Interviewer: The target is a PqqD family peptide modification chaperone from Rathayibacter, with this sequence: MWQYSGDVAFVESAESVYCLSLIDPQGRVVLLEGSGAEIWRALPERSTEDVIARMESIVGTDVHGLQNAVSVFVEHLHALGFIVEV

The starting nanobody, numbered sequentially rather than by an antibody scheme, is: QVQLVESGGGLVQAGGSLRLSCAASGSTSSIDFMGWYRQAPGKERELVAAIRRPFSMKYYADSVKGRFTISRDNAKNTVYLQMNSLKPEDTAVYYCAAEDKETGETYWGQGTQVTVSS

Predicted complex (target, then binder):
């Protein structure tokens, strides 16, 4: 089950999400758009499987490679320190 | 096994704009991260902007956010950097980079010079 990290700051602007690690000395800004922003919003209190199911309900179950794409994206957010598994 | 060709560099006055292009060819199916680094004389290479797939995760250096926009044309395996409101401190050699998710290898372009005069 995922939660936002206590070390992430984020703001929404239009349909996008801007994320920044509060502890990363590089200070990189990460912009999430489209389905990436939808996944970000869905993550709190959900497992990766629950996020996949939500994305399938939005875009349909016949989208090629959706499960793997969601899993990879979630792992990128975890590697950035933006989310933690609880 | 991946070749990167940059174009679009040049000389521009402060406040001007340039658009960089980087076309990828070869074994590109595993390339999920593409972007731009820059290196000014006597400085370390720094990330400027990048796109990671899936779902369009875009990275920007804080110094260029709001001025530079990265985009990708997946059909052409080409990444673009639109650079607006250019400043003299943006003067550098800009290198395209691509990362292969399967091997972890990073491929680099030859570099293109961007010079911003005051």
């Amino acid at each position: 089950m995922w939660q936002y990290s206590g070390d992430v700051a984020f703001v929404e602007s239009a349909e996008s999400v801007y994320c920044l690690s509060l502890i990363d000395p590089q200070g990189r800004v990460v912009l999430l758009e489209g389905s990436g922003a939808e996944i970000w919003r869905a993550l709190p209190e959900r497992s990766t499987e629950d996020v996949i199911a939500r994305m399938e309900s939005i875009v349909g179950t016949d989208v090629h490679g959706l499960q793997n794409a969601v899993s990879v994206f979630v792992e990128h957010l975890h590697a950035l320190g933006f989310i933690v598994e609880v | 096994q991946v070749q990167l060709v940059e174009s679009g560099g040049g000389l521009v006055q402060a406040g001007g704009s340039l658009r960089l292009s980087c076309a990828a060819s070869g074994s590109t199916s595993s390339i999920d991260f593409m972007g731009w680094y820059r290196q000014a004389p006597g400085k370390e290479r720094e990330l400027v902007a990048a796109i990671r797939r899936p779902f369009s995760m875009k990275y920007y250096a804080d110094s260029v956010k709001g001025r530079f926009t990265i985009s990708r044309d997946n059909a052409k395996n080409t990444v673009y950097l639109q650079m607006n409101s250019l400043k003299p401190e943006d003067t550098a050699v800009y290198y395209c980079a691509a990362e292969d998710k399967e091997t972890g290898e990073t491929y680099w372009g030859q570099g293109t010079q961007v010079t911003v005069s005051s």

Designer: All the structures and binding effects here are computed predictions, not measurements.

Interviewer: The first trial is P54D/F55L/K58E, in the binder's CDR2. How does it fare?

Designer: Predicted binding is far weaker. In the starting design, our baseline, P54 rests on the target's helical residues A69 and V72, while F55 nestles among target S35, I39, L66, A69, V70 and F73. K58 forms a salt bridge with target E33. The variant has no reliable pose. It shrinks a hydrophobic side chain, adds charge beside a nonpolar patch and sets an acid opposite an acid, and any of these could contribute.

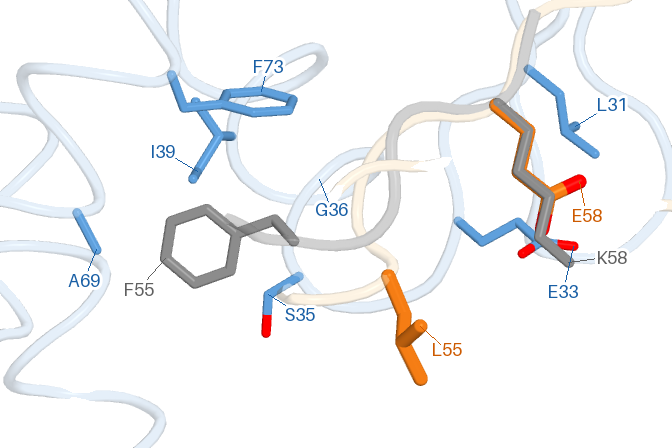
Binder mutations F55L and K58E near target L31, E33, I39 and F73, with the variant laid onto the earlier pose, old side chains in gray, new ones in orange and target residues in blue. Each close-up shows one of several predicted models, with close polar atoms joined by dashes; the description keeps to bonds found in a majority of the models.

Interviewer: What about R52K/R53G/P54I, in the same loop?

Designer: It scores far below the baseline. Binder R52 leans on target H76, R53 only grazes that histidine, and P54 sits against the same helix. The variant cannot be placed with confidence, so its contacts are unknown, and the loss cannot be pinned on one mutation.

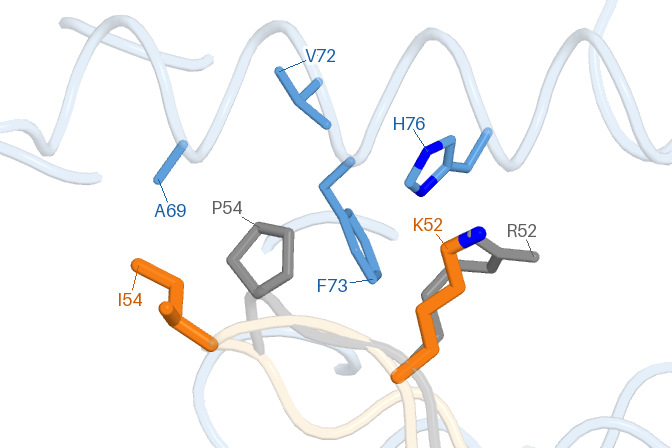
Binder mutations P54I and R52K with target A69, V72, F73 and H76.

Interviewer: And R52Y alone?

Designer: That is predicted to be very damaging. Arginine lies against target H76, whereas tyrosine yields no dependable pose. An aromatic ring can pair well with histidine, but here it may lack the reach and flexibility of arginine, or its charge.

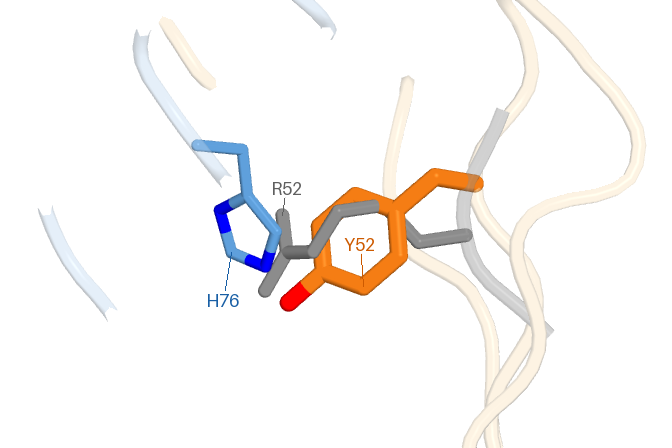
Binder mutation R52Y beside target H76.

Interviewer: How does a small polar residue do there, with R52S?

Designer: It is far inferior by the score, again without a trustworthy pose. Serine is probably too short to reach target H76. Since a large and a small replacement both lose, I infer that something specific to arginine matters.

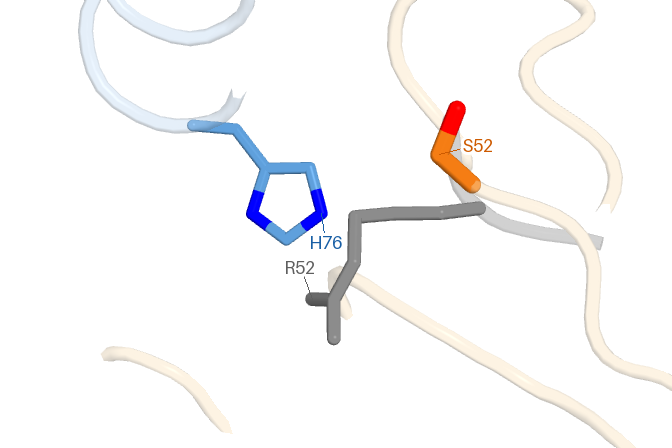
Binder mutation R52S beside target H76.

Interviewer: What does P54A do?

Designer: It makes predicted binding much weaker. The proline ring touches target A69 and V72, and with alanine the binder's placement becomes uncertain. Alanine offers less nonpolar surface and frees the backbone, though the two effects cannot be separated here.

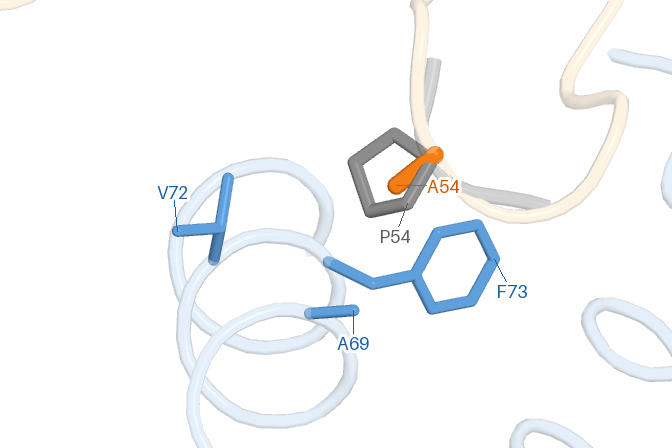
Binder mutation P54A with target A69, V72 and F73.

Interviewer: Further along CDR2, what comes of Y59E?

Designer: Predicted binding is stronger, and Y59E joins the baseline. Tyrosine lies against target V30 and L80, while glutamate instead forms a salt bridge with R28, in a target loop. Binder K65 also loses its contact with target Y18. The new charge pair appears to be worth more than the packing given up.

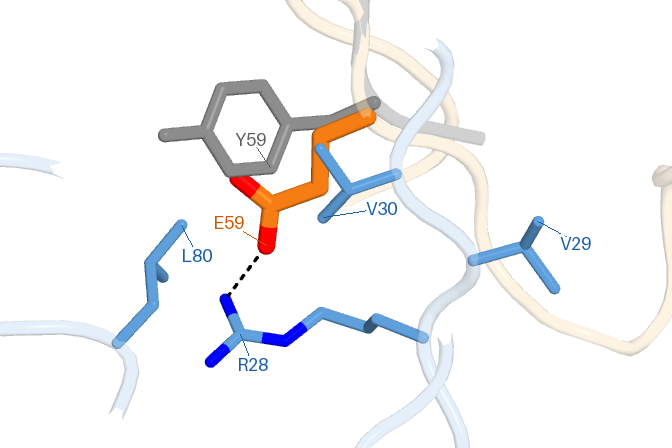
Binder mutation Y59E with target R28, V29, V30 and L80.

Interviewer: F33L/E99K/E102D changes CDR1 and CDR3. What is the result?

Designer: It scores below the new baseline. None of these binder positions holds a persistent contact with the target before or after, so the contacts do not explain the drop.

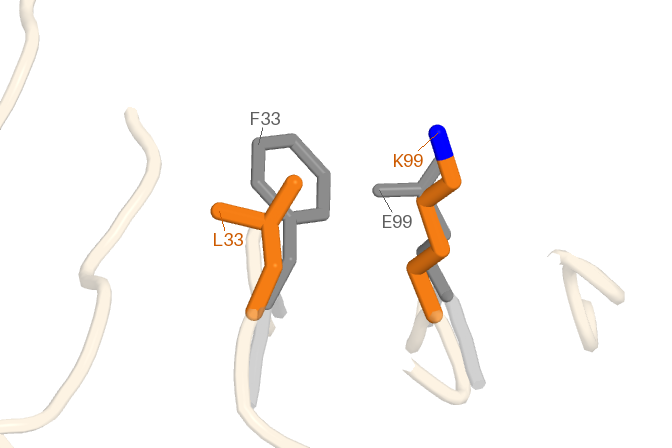
Binder mutations F33L and E99K, with no target residue close enough to be drawn.

Interviewer: Back in CDR2, how does K58M compare?

Designer: It is inferior by the score. Methionine keeps the backbone hydrogen bond to L31 on the target's strand, and it still lies along target L31 and E33. What disappears is the salt bridge to E33, which suggests that lysine's charge adds something beyond its long chain.

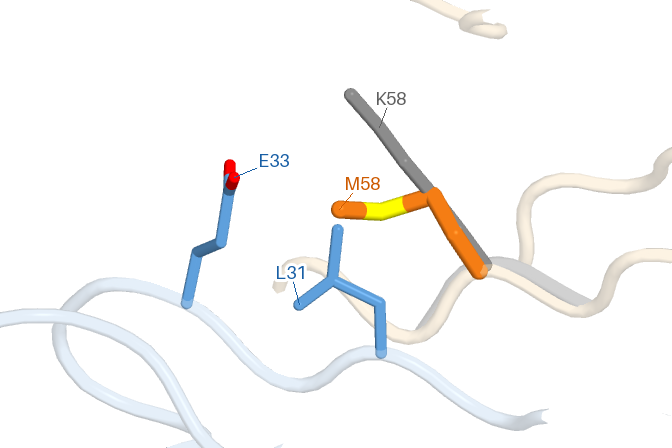
Binder mutation K58M with target L31 and E33.

Interviewer: What happens with P54L?

Designer: Predicted binding is far weaker, and no convincing pose replaces the one with proline on target A69 and V72. Leucine has plenty of nonpolar surface, so that alone seems insufficient. Side-chain shape or loop conformation may matter more.

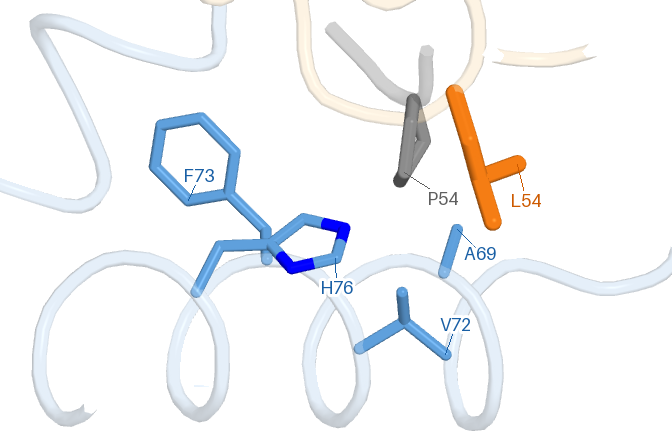
Binder mutation P54L, with the variant laid onto the earlier pose, near target A69, V72, F73 and H76.

Interviewer: And K58V?

Designer: This one falls far below the baseline score and has no reliable pose. Valine cannot make lysine's salt bridge to target E33, and it is also short and branched near the backbone. Methionine's milder loss suggests that a long, flexible chain along target L31 and E33 is useful even without the charge.

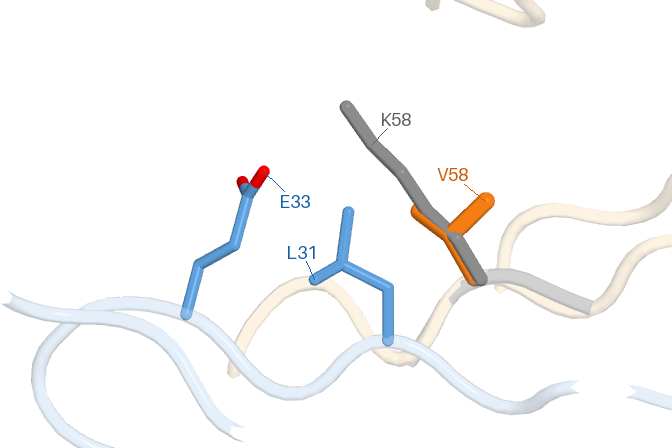
Binder mutation K58V with target L31 and E33.

Interviewer: What is the prediction for P54G?

Designer: It is predicted to be severely damaging. Glycine has no side chain to take over proline's contacts with target A69 and V72, and it may loosen the loop. With the variant's placement unresolved, both explanations remain inferences.

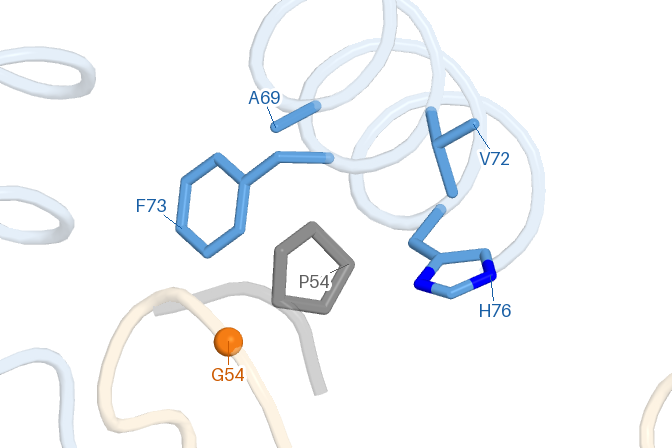
Binder mutation P54G with target A69, V72, F73 and H76.

Interviewer: How about its neighbor, with R53H?

Designer: Predicted binding is much weaker. Arginine only brushes target H76, and histidine makes no lasting contact. Binder P54 also loses its hold on target V72. The direct contact seems too slight for such a loss, so R53 may help to position the loop.

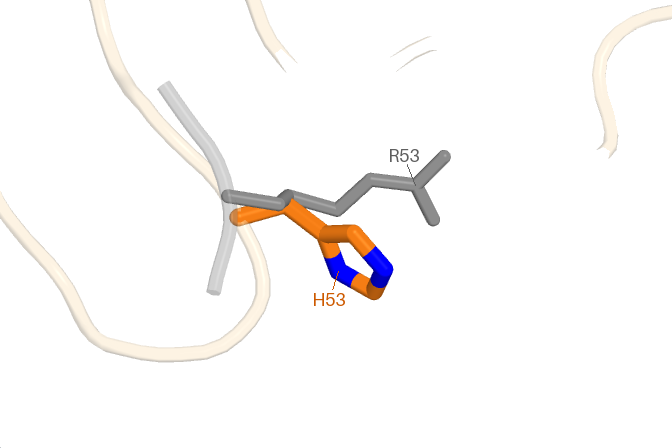
Binder mutation R53H, with no target residue close enough to be drawn.

Interviewer: S56N/M57I/E59Y changes two more CDR2 positions and restores the original tyrosine. Where does it land?

Designer: It scores far below the baseline. M57 reaches across V30 and L32 on the target's strand and F73, H76 and L77 on its helix, but isoleucine keeps only F73. N56 loses serine's faint touch on target L31 and E33, and Y59 gives up the salt bridge to target R28 without regaining its earlier packing. Emptying the methionine's site is a plausible cause, but this trial does not isolate it.

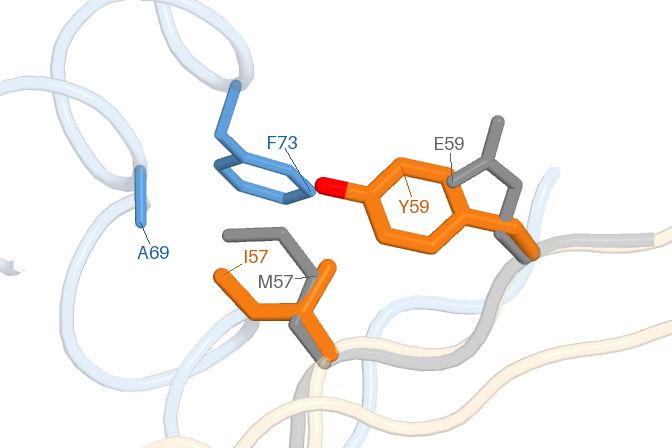
Binder mutations M57I and E59Y, with the old binder laid onto the new pose, near target A69 and F73.

Interviewer: What does a larger aromatic do, with F55W?

Designer: It is far inferior by the score. In the baseline, phenylalanine fits between target helices, against S35, I39, A69, V70 and F73. Tryptophan gives no dependable pose, perhaps because its double ring is too big for that pocket.

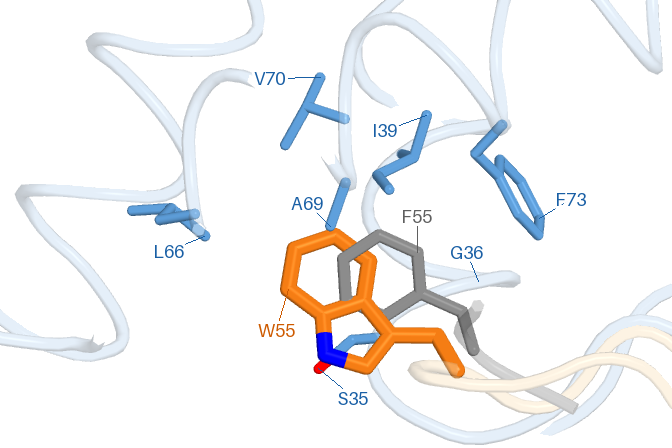
Binder mutation F55W among target S35, I39, L66, A69, V70 and F73.

Interviewer: And the same residue two positions along, M57W?

Designer: Predicted binding is weaker. Tryptophan keeps all of methionine's partners and adds target L80, while binder S56 settles against target E33. However, binder R52, K58 and Y60 lose their packing against target H76, E33 and L31, respectively. The ring seems to fit at its neighbors' expense.

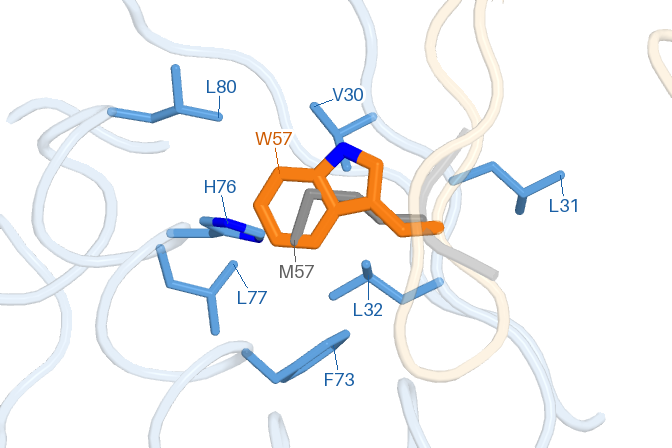
Binder mutation M57W among target V30, L32, F73, H76, L77 and L80.

Interviewer: What follows from adding a hydroxyl, with F55Y?

Designer: It scores below the baseline. Tyrosine touches the same target residues as phenylalanine, so the contacts alone do not explain it. One possibility is that the largely nonpolar pocket has little room for a hydroxyl and does not repay the cost of taking it out of water.

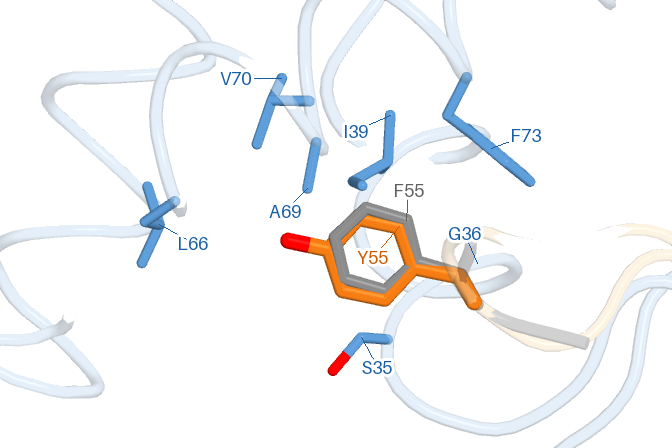
Binder mutation F55Y among target S35, I39, L66, A69, V70 and F73.

Interviewer: How does E59Q turn out?

Designer: It is predicted to be damaging. The salt bridge to target R28 gives way to glancing contacts with R28, V29 and V30. Glutamine is about the size of glutamate but neutral, which points to the negative charge as the useful feature.

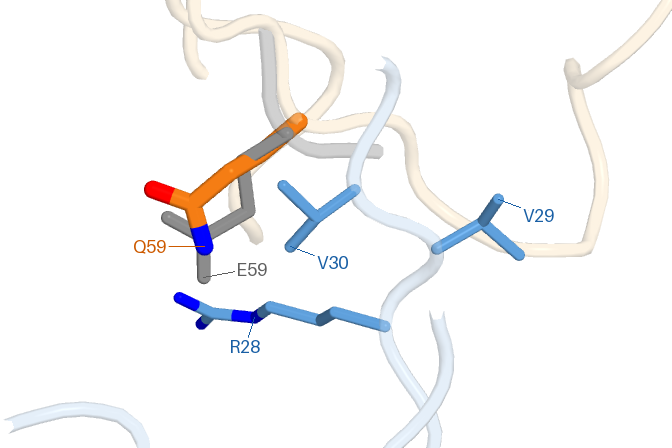
Binder mutation E59Q with target R28, V29 and V30.

Interviewer: F33L/P54F/E102D puts a mutation in each CDR. What happens?

Designer: Predicted binding is stronger, and all three enter the baseline. Binder L33 now grazes target H76 and D102 hydrogen-bonds to target N68, where neither old residue has a stable contact. F54 keeps proline's contact with target A69 but not V72. Elsewhere, binder R52 gains packing against V72 and a hydrogen bond to H76, and binder F55 reaches target M55. Binder K58 and Y60 lose their packing against target E33 and L31, respectively.

Interviewer: Can one mutation take the credit?

Designer: No. F33L and E102D also appear in the losing trial with E99K, and every other replacement of P54 is part of a large loss. The combination may let the interface settle differently, but P54F is never tried alone.

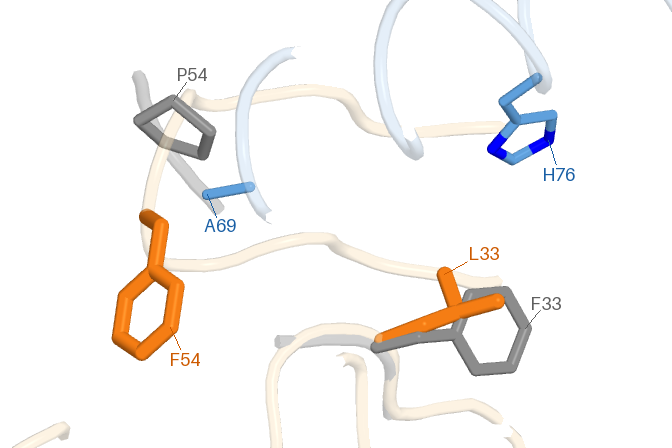
Binder mutations P54F and F33L, with the old binder laid onto the new pose, near target A69 and H76.

Interviewer: What about S56V, in CDR2?

Designer: It is superior by the score and is carried forward. In the current baseline, serine lies against target E33, with one hydrogen bond between their backbones and another besides. Valine keeps the backbone bond and the packing but drops the extra bond. Binder K58 regains its packing against E33, and R52 adds target F73. Valine favors an extended backbone, so it may steady the pairing with the target's strand.

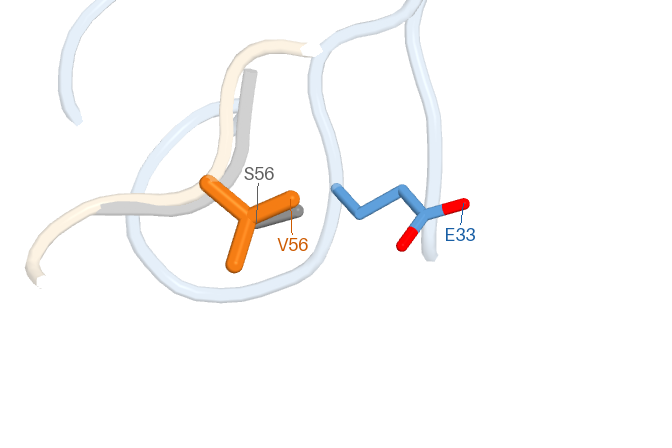
Binder mutation S56V beside target E33.

Interviewer: Which design is best overall?

Designer: The one carrying F33L/P54F/S56V/Y59E/E102D. Its predicted binding is far stronger than the starting design's, and its interface is modelled with confidence. Its sequence is: QVQLVESGGGLVQAGGSLRLSCAASGSTSSIDLMGWYRQAPGKERELVAAIRRFFVMKEYADSVKGRFTISRDNAKNTVYLQMNSLKPEDTAVYYCAAEDKDTGETYWGQGTQVTVSS

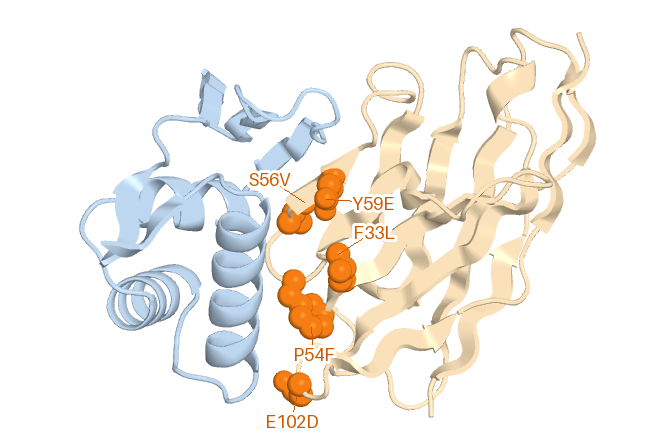
The whole final complex, with the target in pale blue, the binder in pale orange and the side chains that differ from the start as orange spheres.

Interviewer: So what does this target want from a binder?

Designer: The predictions favor an interface carried by CDR2, with two hydrophobic anchors. Phenylalanine at binder position 55 fills the helical pocket around target I39, V70 and F73, and a flexible methionine at 57 spans target V30, L32, F73, H76 and L77. Beside them, binder V56, K58 and framework Y60 make backbone hydrogen bonds to target E33, L31 and V29, respectively.

They also favor matched charges, with lysine at 58 for target E33 and glutamate at 59 for target R28. Arginine is preferred at 52, against target H76, and at 53, perhaps for an indirect role. At the edge, binder K101 and D102 in CDR3 hydrogen-bond to target N68. Position 54 does best as phenylalanine accompanied by L33 and D102, and otherwise as proline.

The changes to avoid, by these predictions, are enlarging either anchor, neutralizing either salt bridge, replacing the arginines at 52 and 53, and putting alanine, glycine or leucine at 54.